User: The target is a rhodanese-related sulfurtransferase from Actinomycetes: MSYAGDLAPATAWDHIAAGAVLVDVRTEGEWTHIGVPDTSALNTEPVFIQWNLANGSNNPQFLAELLQAVPTEKSLVVLCRSGARSIAAATAATAAGYTAYNVLEGFEGEPDRYGDRVVNGWKNRKLPWR

The starting antibody Fv is: VH: QVQLVQSGAEVKKPGASVKVSCKGSGYNFKRTRIHWVRQAPGQRLEWIGEIVNIIKKTKYNQKFKGRVTLTVDISASTAYMELSSLRSEDTAVYYCARREYEIVLDIWGQGTLVTVSS VL: DVVMTQSPLSLPVTPGEPASISCRSSQSLLDSGGKNQLNWYLQKPGQSPQLLIYGASNRFSGVPDRFSGSGSGTDFTLKISRVEAEDVGVYYCMQSSELPLTFGQGTKVEIK

Here is the predicted structure of the unmutated complex.
């Protein structure tokens, strides 16, 4: 398989509570301006590694940064804005020997037909964030 | 009004460390990034590194790897740059500058002269 | 690292005359969103740098409209339509496409 599978945000929370590491692969701009997941209630912190750089190109250091930050025996729960980047990142992590899951809906969720992100995602599902 | 105010000039001997502060006011400090840039006499501006304030994630110019540490105190709206193992060629004016959204280095501190002499 | 090259490095001007500064990058600064990651700064004598132009052509708030930026990809130009005495100082281009951020050598503009 290209990665371990998809998790709804609430199921992703349960995996993190059981010892998985949340990896947020959004950009620095998104972390700064939108906010970040808050796992402090679980006595752990997310790992923040951009999948794409600010100029839009892929981060060539993604896997090196991941290997430095997280032991390969840890399961990963990978999060982006709405799911696409986190699937690519989970796939790359799996090729490197991790068990890596994608968080469905991402942090902000997918836009509805009017462009509004109000239905799903970590934030709209009321999981902790800051 | 939006501003960054830096700590005062420093004189150091080779091998010492220096810590420069940069206090932001007039904006939401945690929702920005702080960059550090230096200018040695007669030289072009040189980027040192950045910190993403809300998560405290740092990126450094490889030239300074191992000698520079960037930190923030969100509650005090203050960023810090510490440079260790100082050499005479580290004599420069050190600037902090913010990045907000797509406007890179829009507001700069007044600069802090660091002089390293034997 | 992306190399930024300015010309000229020294630009003596007569007040009221136009001035033009060139900046070239060693690689394209056009991002995936179609925006050029090129910025212009003025450092007046004894002061910190101040932002003039971002995104190659966008004037920063409070910057007089005698300043304009143009160009795309690897070639960029800053123009001052009518130089004033207060415009003296060193002008820098800076790329924000990738880290490390890199600056040009500077162009010293001074009154002849």
């Amino acid at each position: 398989m290209s990665y371990a599978g998809d998790l709804a945000p609430a199921t992703a929370w349960d995996h993190i509570a059981a010892g998985a590491v949340l990896v947020d692969v959004r950009t620095e701009g998104e972390w700064t301006h939108i906010g970040v997941p808050d796992t402090s209630a679980l006595n752990t912190e997310p790992v923040f590694i951009q999948w794409n750089l600010a100029n839009g190109s892929n981060n060539p250091q993604f896997l090196a940064e991941l290997l430095q930050a997280v032991p390969t025996e840890k399961s990963l729960v990978v999060l982006c804005r709405s799911g696409a980047r986190s699937i690519a990142a989970a796939t790359a992590a799996t090729a490197a020997g991790y068990t890596a899951y994608n968080v469905l809906e991402g942090f902000e969720g997918e836009p509805d037909r009017y462009g509004d992100r109000v239905v799903n995602g970590w934030k709209n599902r009321k999981l902790p964030w800051r | 009004q939006v501003q960054l105010v830096q700590s005062g000039a420093e004189v150091k001997k080779p091998g010492a460390s220096v810590k420069v502060s940069c206090k932001g006011s007039g904006y939401n400090f945690k929702r920005t990034r702080i960059h550090w840039v230096r200018q040695a006499p007669g030289q072009r501006l040189e980027w040192i590194g950045e910190i993403v304030n809300i998560i405290k994630k740092t990126k450094y110019n490889q030239k300074f790897k191992g000698r520079v540490t960037l930190t923030v105190d969100i509650s005090a709206s203050t960023a810090y740059m510490e440079l260790s193992s100082l050499r005479s060629e580290d004599t420069a004016v050190y600037y902090c500058a913010r990045r907000e959204y797509e406007i890179v280095l829009d507001i700069w501190g007044q600069g802090t002269l660091v002089t390293v002499s034997s | 690292d992306v190399v930024m090259t300015q010309s000229p490095l020294s630009l003596p001007v007569t007040p009221g005359e136009p001035a033009s500064i060139s900046c070239r990058s060693s690689q394209s600064l056009l991002d995936s969103g179609g925006k050029n990651q090129l910025n212009w700064y003025l450092q007046k004598p004894g002061q910190s740098p101040q932002l003039l132009i971002y995104g190659a052509s966008n004037r920063f708030s409070g910057v007089p409209d005698r300043f304009s930026g143009s160009g795309s990809g690897t070639d960029f130009t800053l123009k001052i339509s009518r130089v004033e005495a207060e415009d003296v100082g060193v002008y820098y281009c800076m790329q924000s496409s990738e880290l490390p951020l890199t600056f040009g050598q500077g162009t010293k503009v001074e009154i002849k």

Where do they meet?

Advisor: The heavy chain sits against the target's helical Glu28, Trp31, Thr32 and His33, and also reaches Val36, Phe48, Glu65 and Arg130. The light chain meets a target loop at Asn55. Every structure and outcome here is predicted, and none is measured.

Antibody residues are marked heavy or light and numbered sequentially along each chain; unmarked residues are the target's. Each design is compared with the parent sequence, the best so far.

User: Does heavy K57L improve complementarity at the interface?

Advisor: No, predicted binding worsens. In CDR-H2, heavy Lys57 rests on Trp31, hydrogen-bonds to the Phe48 backbone and forms a salt bridge with Glu65. Leucine has no reliable placement, and its side chain cannot supply either polar contact.

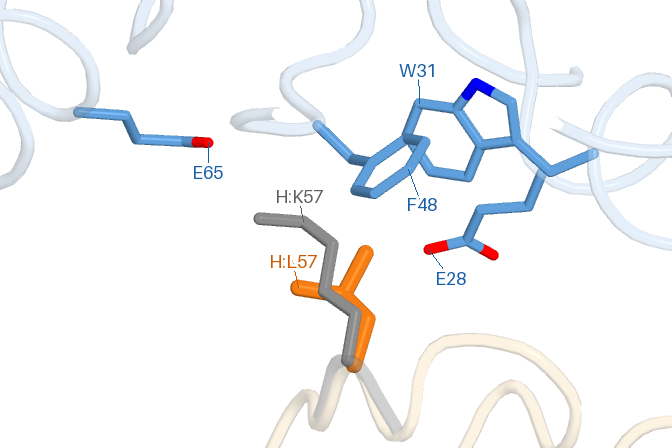
Heavy K57L, old side chain gray and new orange, with target Glu28, Trp31, Phe48 and Glu65 in blue. In every panel, a dashed line is a polar contact in that particular model; only those that persist from model to model count as bonds in the text.

User: State how heavy R99N alters the interaction.

Advisor: The modelled interaction is diminished. Heavy Arg99 in CDR-H3 has no consistent target contact and the asparagine's position is uncertain, so contacts don't explain the loss.

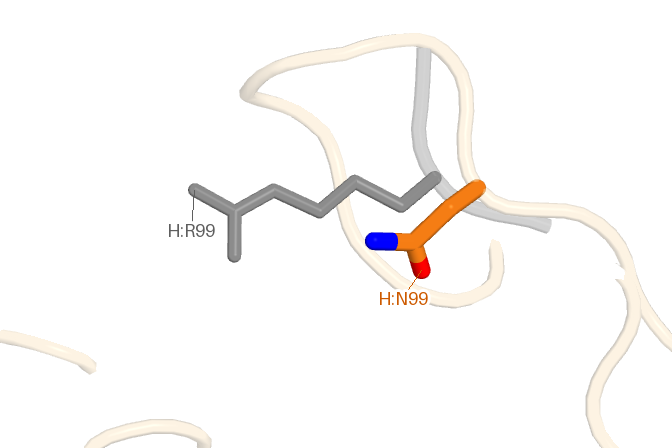
Heavy R99N, with no target residue near enough to draw.

User: Does light D31M bring stronger binding than the parent sequence?

Advisor: No, computed binding weakens. Light Asp31 in CDR-L1 lies against Asn55, while methionine cannot be placed confidently. A long, nonpolar side chain may suit that polar neighbour poorly.

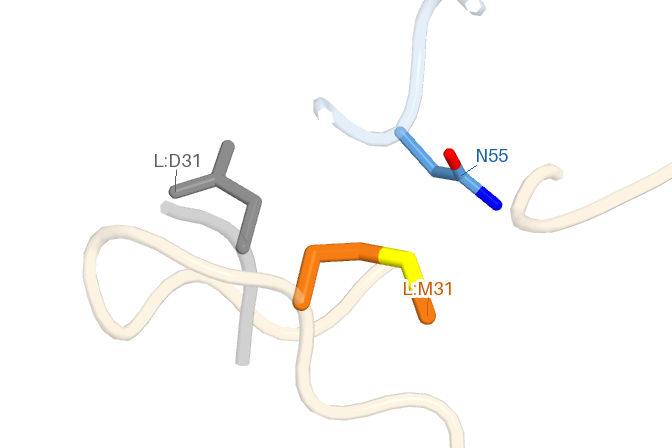
Light D31M beside target Asn55.

User: Would I regret ordering heavy R31Q + light D31T + light S32T?

Advisor: Probably; predicted binding gets worse. Heavy Arg31 in CDR-H1 touches Thr32 and hydrogen-bonds to its backbone, while light Asp31 and light Ser32 engage Asn55. The new arrangement is uncertain, and no single mutation can be blamed.

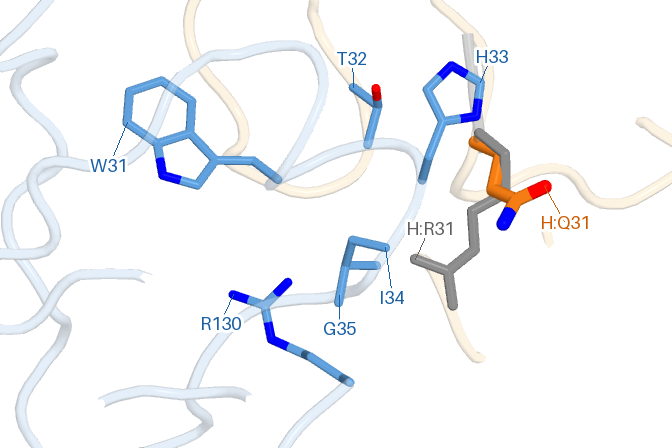
Heavy R31Q with target Trp31 through Gly35 and Arg130.

User: Does heavy I55W improve the fit?

Advisor: No, modelled binding worsens. Heavy Ile55 in CDR-H2 nestles against hydrophobic Trp31, Val36 and Phe48. Tryptophan finds no dependable position, perhaps because its shape doesn't match this patch.

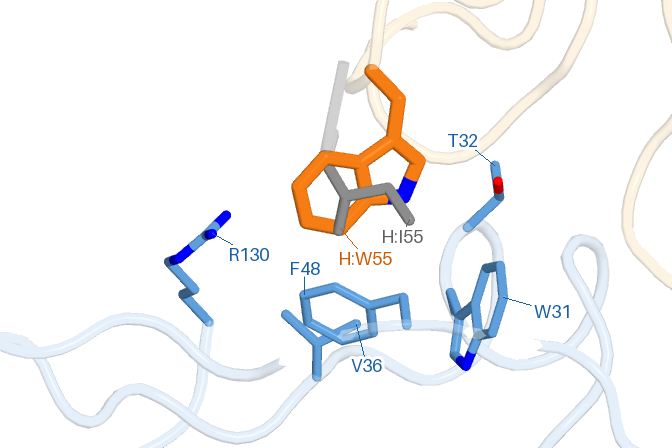
Heavy I55W with target Trp31, Val36 and Phe48.

User: How does heavy V52R + heavy K57M + light D31T alter the interaction?

Advisor: It is predicted to diminish, with the geometry unresolved. Heavy Val52 in CDR-H2 normally touches Glu28, and light Asp31 touches Asn55. Losing the salt bridge from heavy Lys57 may contribute, but that mutation isn't isolated.

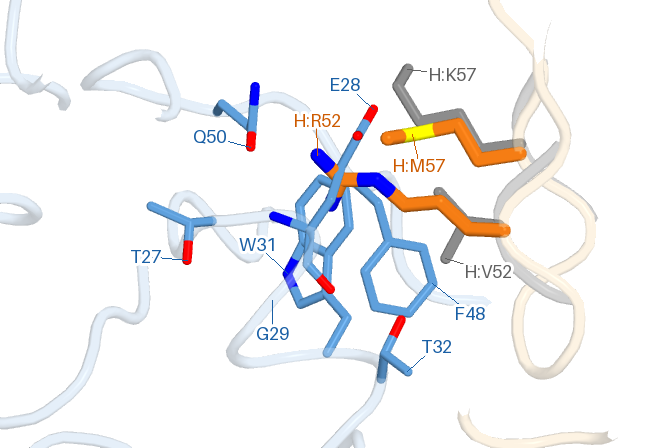
Heavy K57M and V52R laid onto the parent's pose, with target Glu28, Trp31 and Phe48.

User: Does heavy R31K + heavy R33N + light S97E strengthen binding?

Advisor: No; predicted binding roughly matches the parent sequence, which stays. Originally, heavy Arg31 contacts Thr32, heavy Arg33 forms a salt bridge with Glu28, and the light Ser97 backbone in CDR-L3 hydrogen-bonds to Asn55. None of the replacements is placed reliably, leaving the tie unexplained.

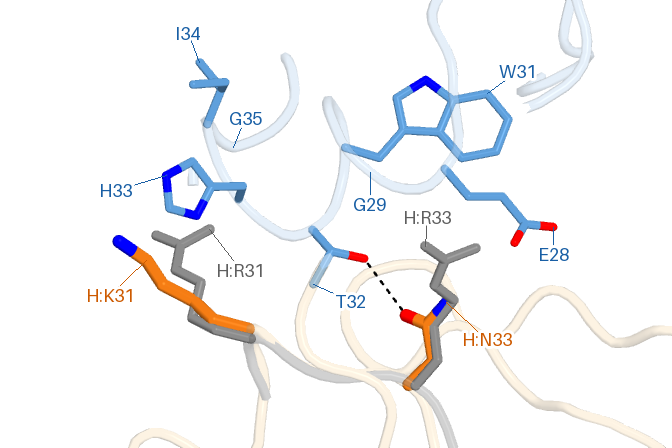
Heavy R31K and R33N with target Glu28, Thr32 and His33.

User: Is heavy K59R something I'd regret ordering?

Advisor: Probably; binding is expected to get worse. Heavy Lys59 in CDR-H2 only grazes Glu28. Arginine keeps the charge but has no clear position, and the contacts offer no explanation.

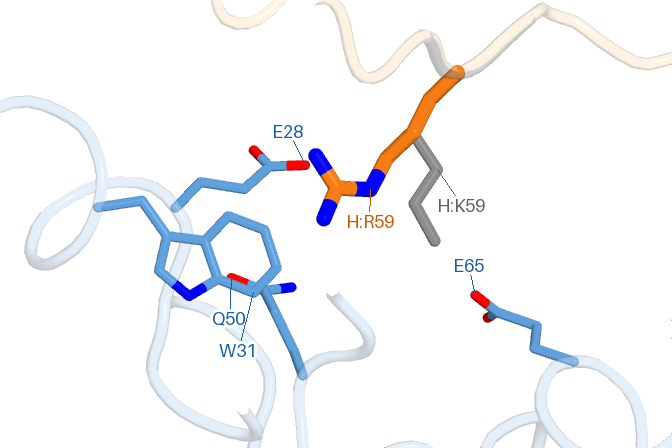
Heavy K59R laid onto the parent's pose, with target Glu28, Trp31, Gln50 and Glu65.

User: Does light G33Y improve complementarity?

Advisor: Yes, predicted binding improves greatly. Light Gly33 in CDR-L1 makes no lasting contact, whereas tyrosine lies against Asn55 and Gly56. Its broad ring probably covers loop surface that glycine cannot reach. This design becomes the parent sequence.

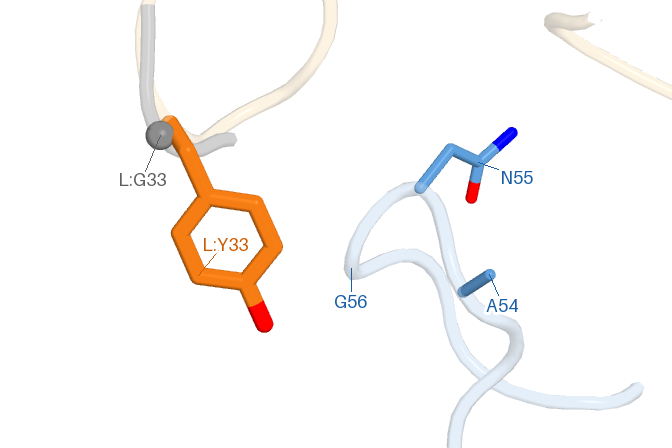
Light G33Y with target Ala54, Asn55 and Gly56.

User: State how heavy Y101R alters the interaction.

Advisor: The computed interaction is sharply diminished. Heavy Tyr101 in CDR-H3 leans on His33 and hydrogen-bonds to it through its own backbone. Arginine has no settled position, suggesting that an aromatic ring suits the histidine better than a flexible cation.

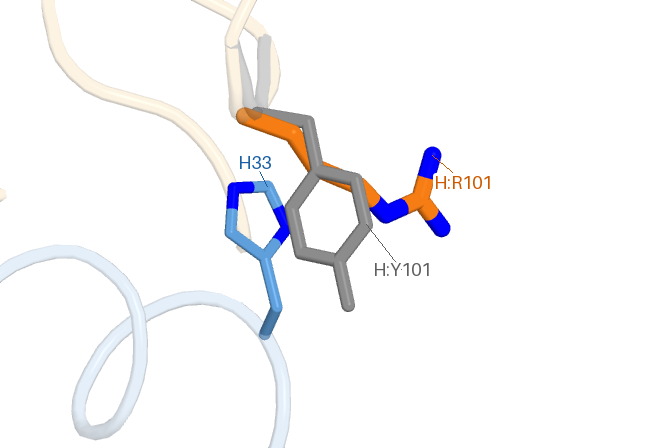
Heavy Y101R laid onto the parent's pose, with target His33.

User: Does light S97Y bring stronger binding than the parent sequence?

Advisor: Yes, much stronger binding is predicted. Light Tyr97 keeps the serine's backbone hydrogen bond to Asn55 and also presses against that residue, plausibly enclosing it more fully. This mutation is carried forward too.

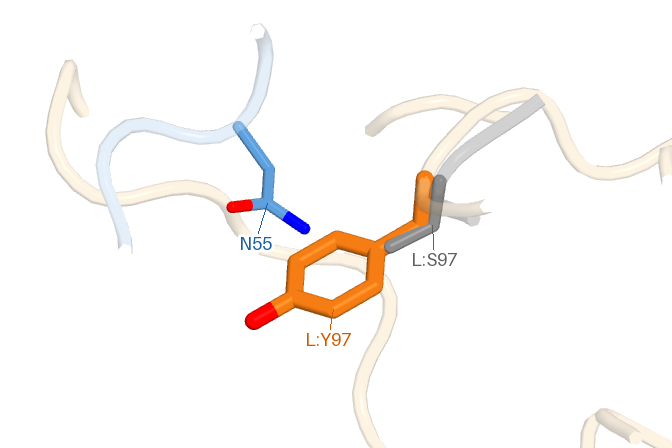
Light S97Y beside target Asn55.

User: Would I regret ordering heavy K57I?

Advisor: Probably; modelled binding gets worse. Isoleucine still touches Phe48 but loses the hydrogen bond to its backbone, the Trp31 contact and the Glu65 salt bridge. As with leucine, hydrophobic bulk seems a poor substitute for lysine's reach and charge.

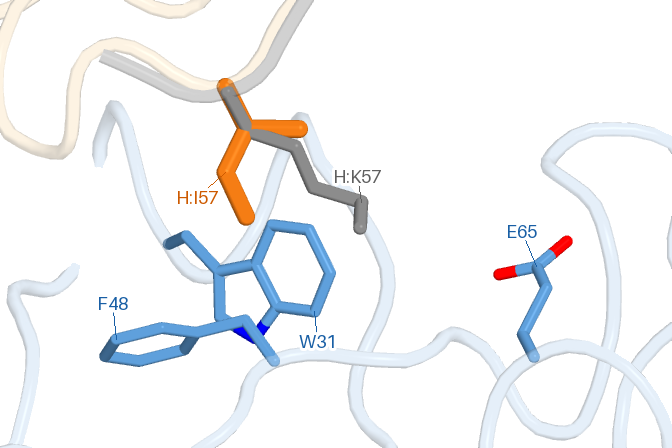
Heavy K57I with target Trp31, Phe48 and Glu65.

User: Does heavy I55M improve complementarity?

Advisor: No, predicted binding worsens greatly. Methionine finds no secure seat where isoleucine meets Trp31, Val36 and Phe48. Taken with tryptophan, this suggests that a compact, branched shape matters as well as hydrophobicity.

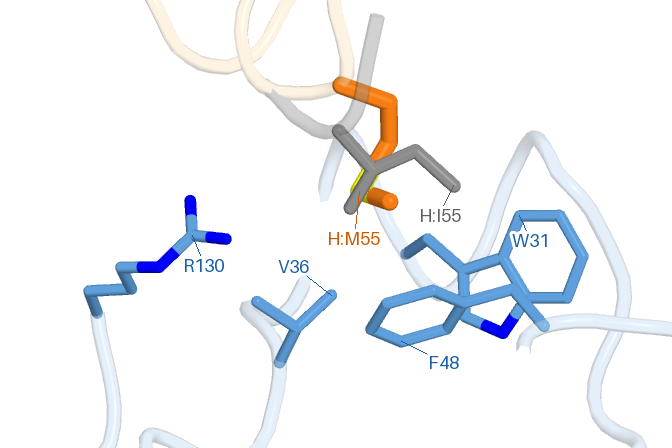
Heavy I55M with target Trp31, Val36, Phe48 and Arg130.

User: How does light S32T alter the interaction?

Advisor: It leaves the modelled interaction essentially unaltered. Both residues hydrogen-bond to the Asn55 backbone through main chain and side chain, and both touch Gly56. The extra methyl apparently adds little, so serine stays.

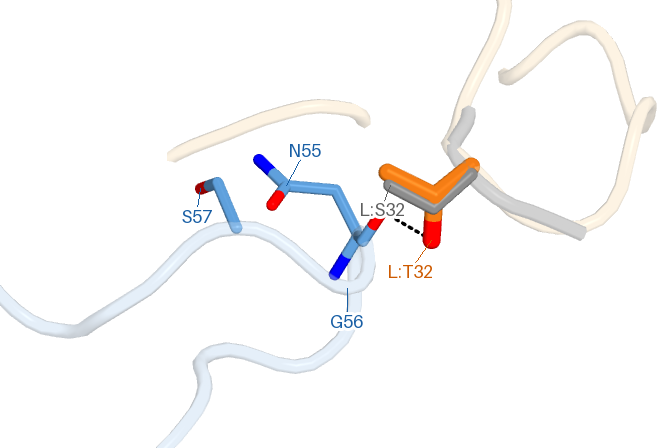
Light S32T with target Asn55, Gly56 and Ser57.

User: Does heavy Y101R + light Y33D + light Y97R strengthen binding?

Advisor: No, computed binding weakens severely. Heavy Tyr101 covers Gly29 and His33, light Tyr33 covers Asn55 and Gly56, and light Tyr97 holds Asn55. Their charged replacements have no trustworthy arrangement. Lost aromatic packing is a likely cause, though each mutation's share is unknown.

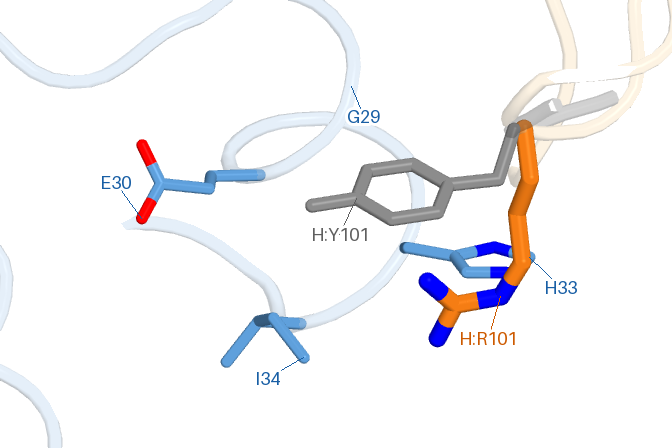
Heavy Y101R laid onto the parent's pose, with target Gly29, Glu30, His33 and Ile34.

User: Would I regret ordering heavy R33A + heavy R99Q + light S32N?

Advisor: No, predicted binding improves, and this becomes the parent sequence. Heavy Ala33 gives up the Glu28 salt bridge and, like heavy Gln99, merely brushes that residue. Light Asn32 keeps the main-chain bond to Asn55 and the Gly56 contact, while its side-chain hydrogen bond shifts to the Gly56 backbone. Heavy Ile54 also gains contact with Thr32. Removing two bulky arginines may let the surfaces settle together, but the credit belongs to the combination.

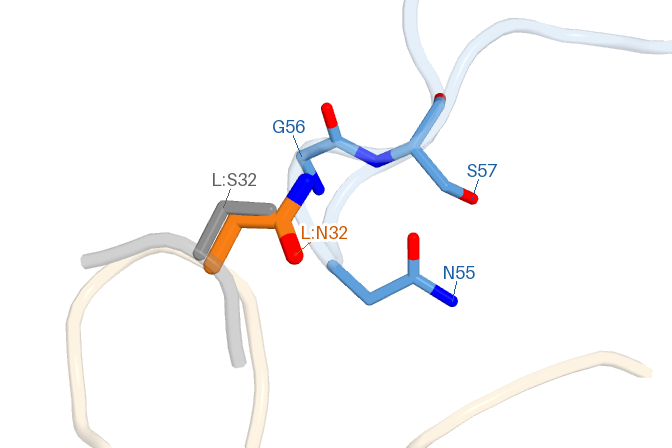
Light S32N with target Asn55, Gly56 and Ser57.

User: Does heavy E50H improve complementarity?

Advisor: No, predicted binding is about unchanged, and the parent sequence stays. Heavy Glu50 in CDR-H2 sits near the like-charged Glu28, whereas histidine touches and hydrogen-bonds to it. Heavy Lys59 gains a salt bridge with Glu28, heavy Arg31 a hydrogen bond to the Arg130 backbone, and heavy Tyr101 contact with Glu30, while heavy Ile54 loses Thr32. The contacts don't explain why these gains bring no advantage.

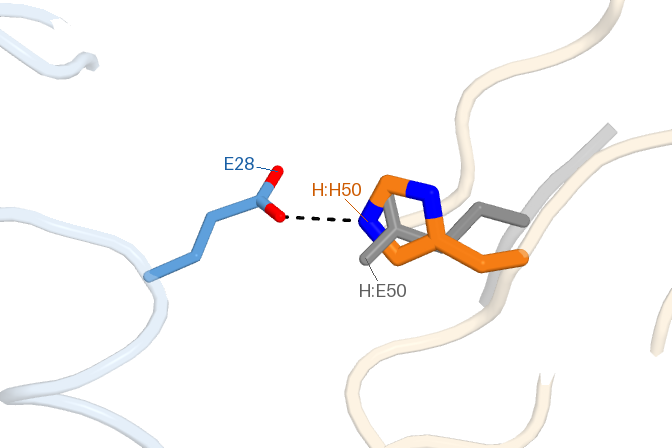
Heavy E50H beside target Glu28.

User: Which design ranks highest overall?

Advisor: Heavy R33A + heavy R99Q + light S32N + light G33Y + light S97Y has a confidently modelled interface and is predicted to bind far better than the start.

Its sequence is: VH: QVQLVQSGAEVKKPGASVKVSCKGSGYNFKRTAIHWVRQAPGQRLEWIGEIVNIIKKTKYNQKFKGRVTLTVDISASTAYMELSSLRSEDTAVYYCARQEYEIVLDIWGQGTLVTVSS VL: DVVMTQSPLSLPVTPGEPASISCRSSQSLLDNYGKNQLNWYLQKPGQSPQLLIYGASNRFSGVPDRFSGSGSGTDFTLKISRVEAEDVGVYYCMQSYELPLTFGQGTKVEIK

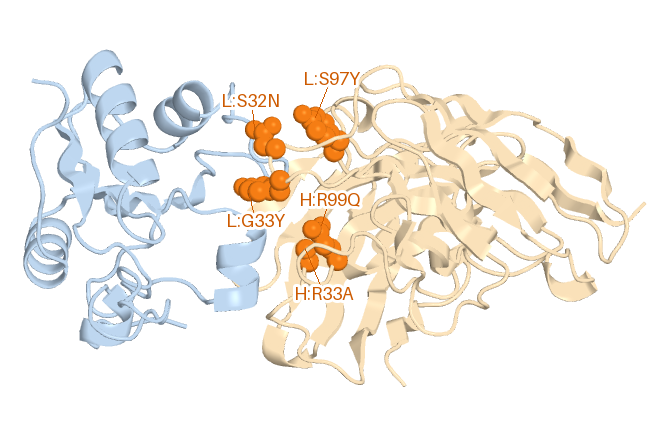
The final complex, target pale blue and antibody pale orange, with side chains that differ from the start as orange spheres.

User: What does this target want from a binder?

Advisor: The predictions favor tyrosines at light 33 and 97 against the Asn55 loop, supported by aspartate at light 31 and a small hydrogen-bonding residue at light 32. They also favor compact, branched heavy Ile55 on Trp31, Val36 and Phe48, positively charged heavy Lys57 reaching Glu65 and the Phe48 backbone, and aromatic heavy Tyr101 on His33. Heavy Val52 and heavy Ile54 add packing, though neither is varied alone.

Pairing a charge with Glu28 appears optional. The predictions argue against methionine or tryptophan at heavy 55, hydrophobic replacements at heavy 57, methionine at light 31, and trading the interface tyrosines for charged side chains.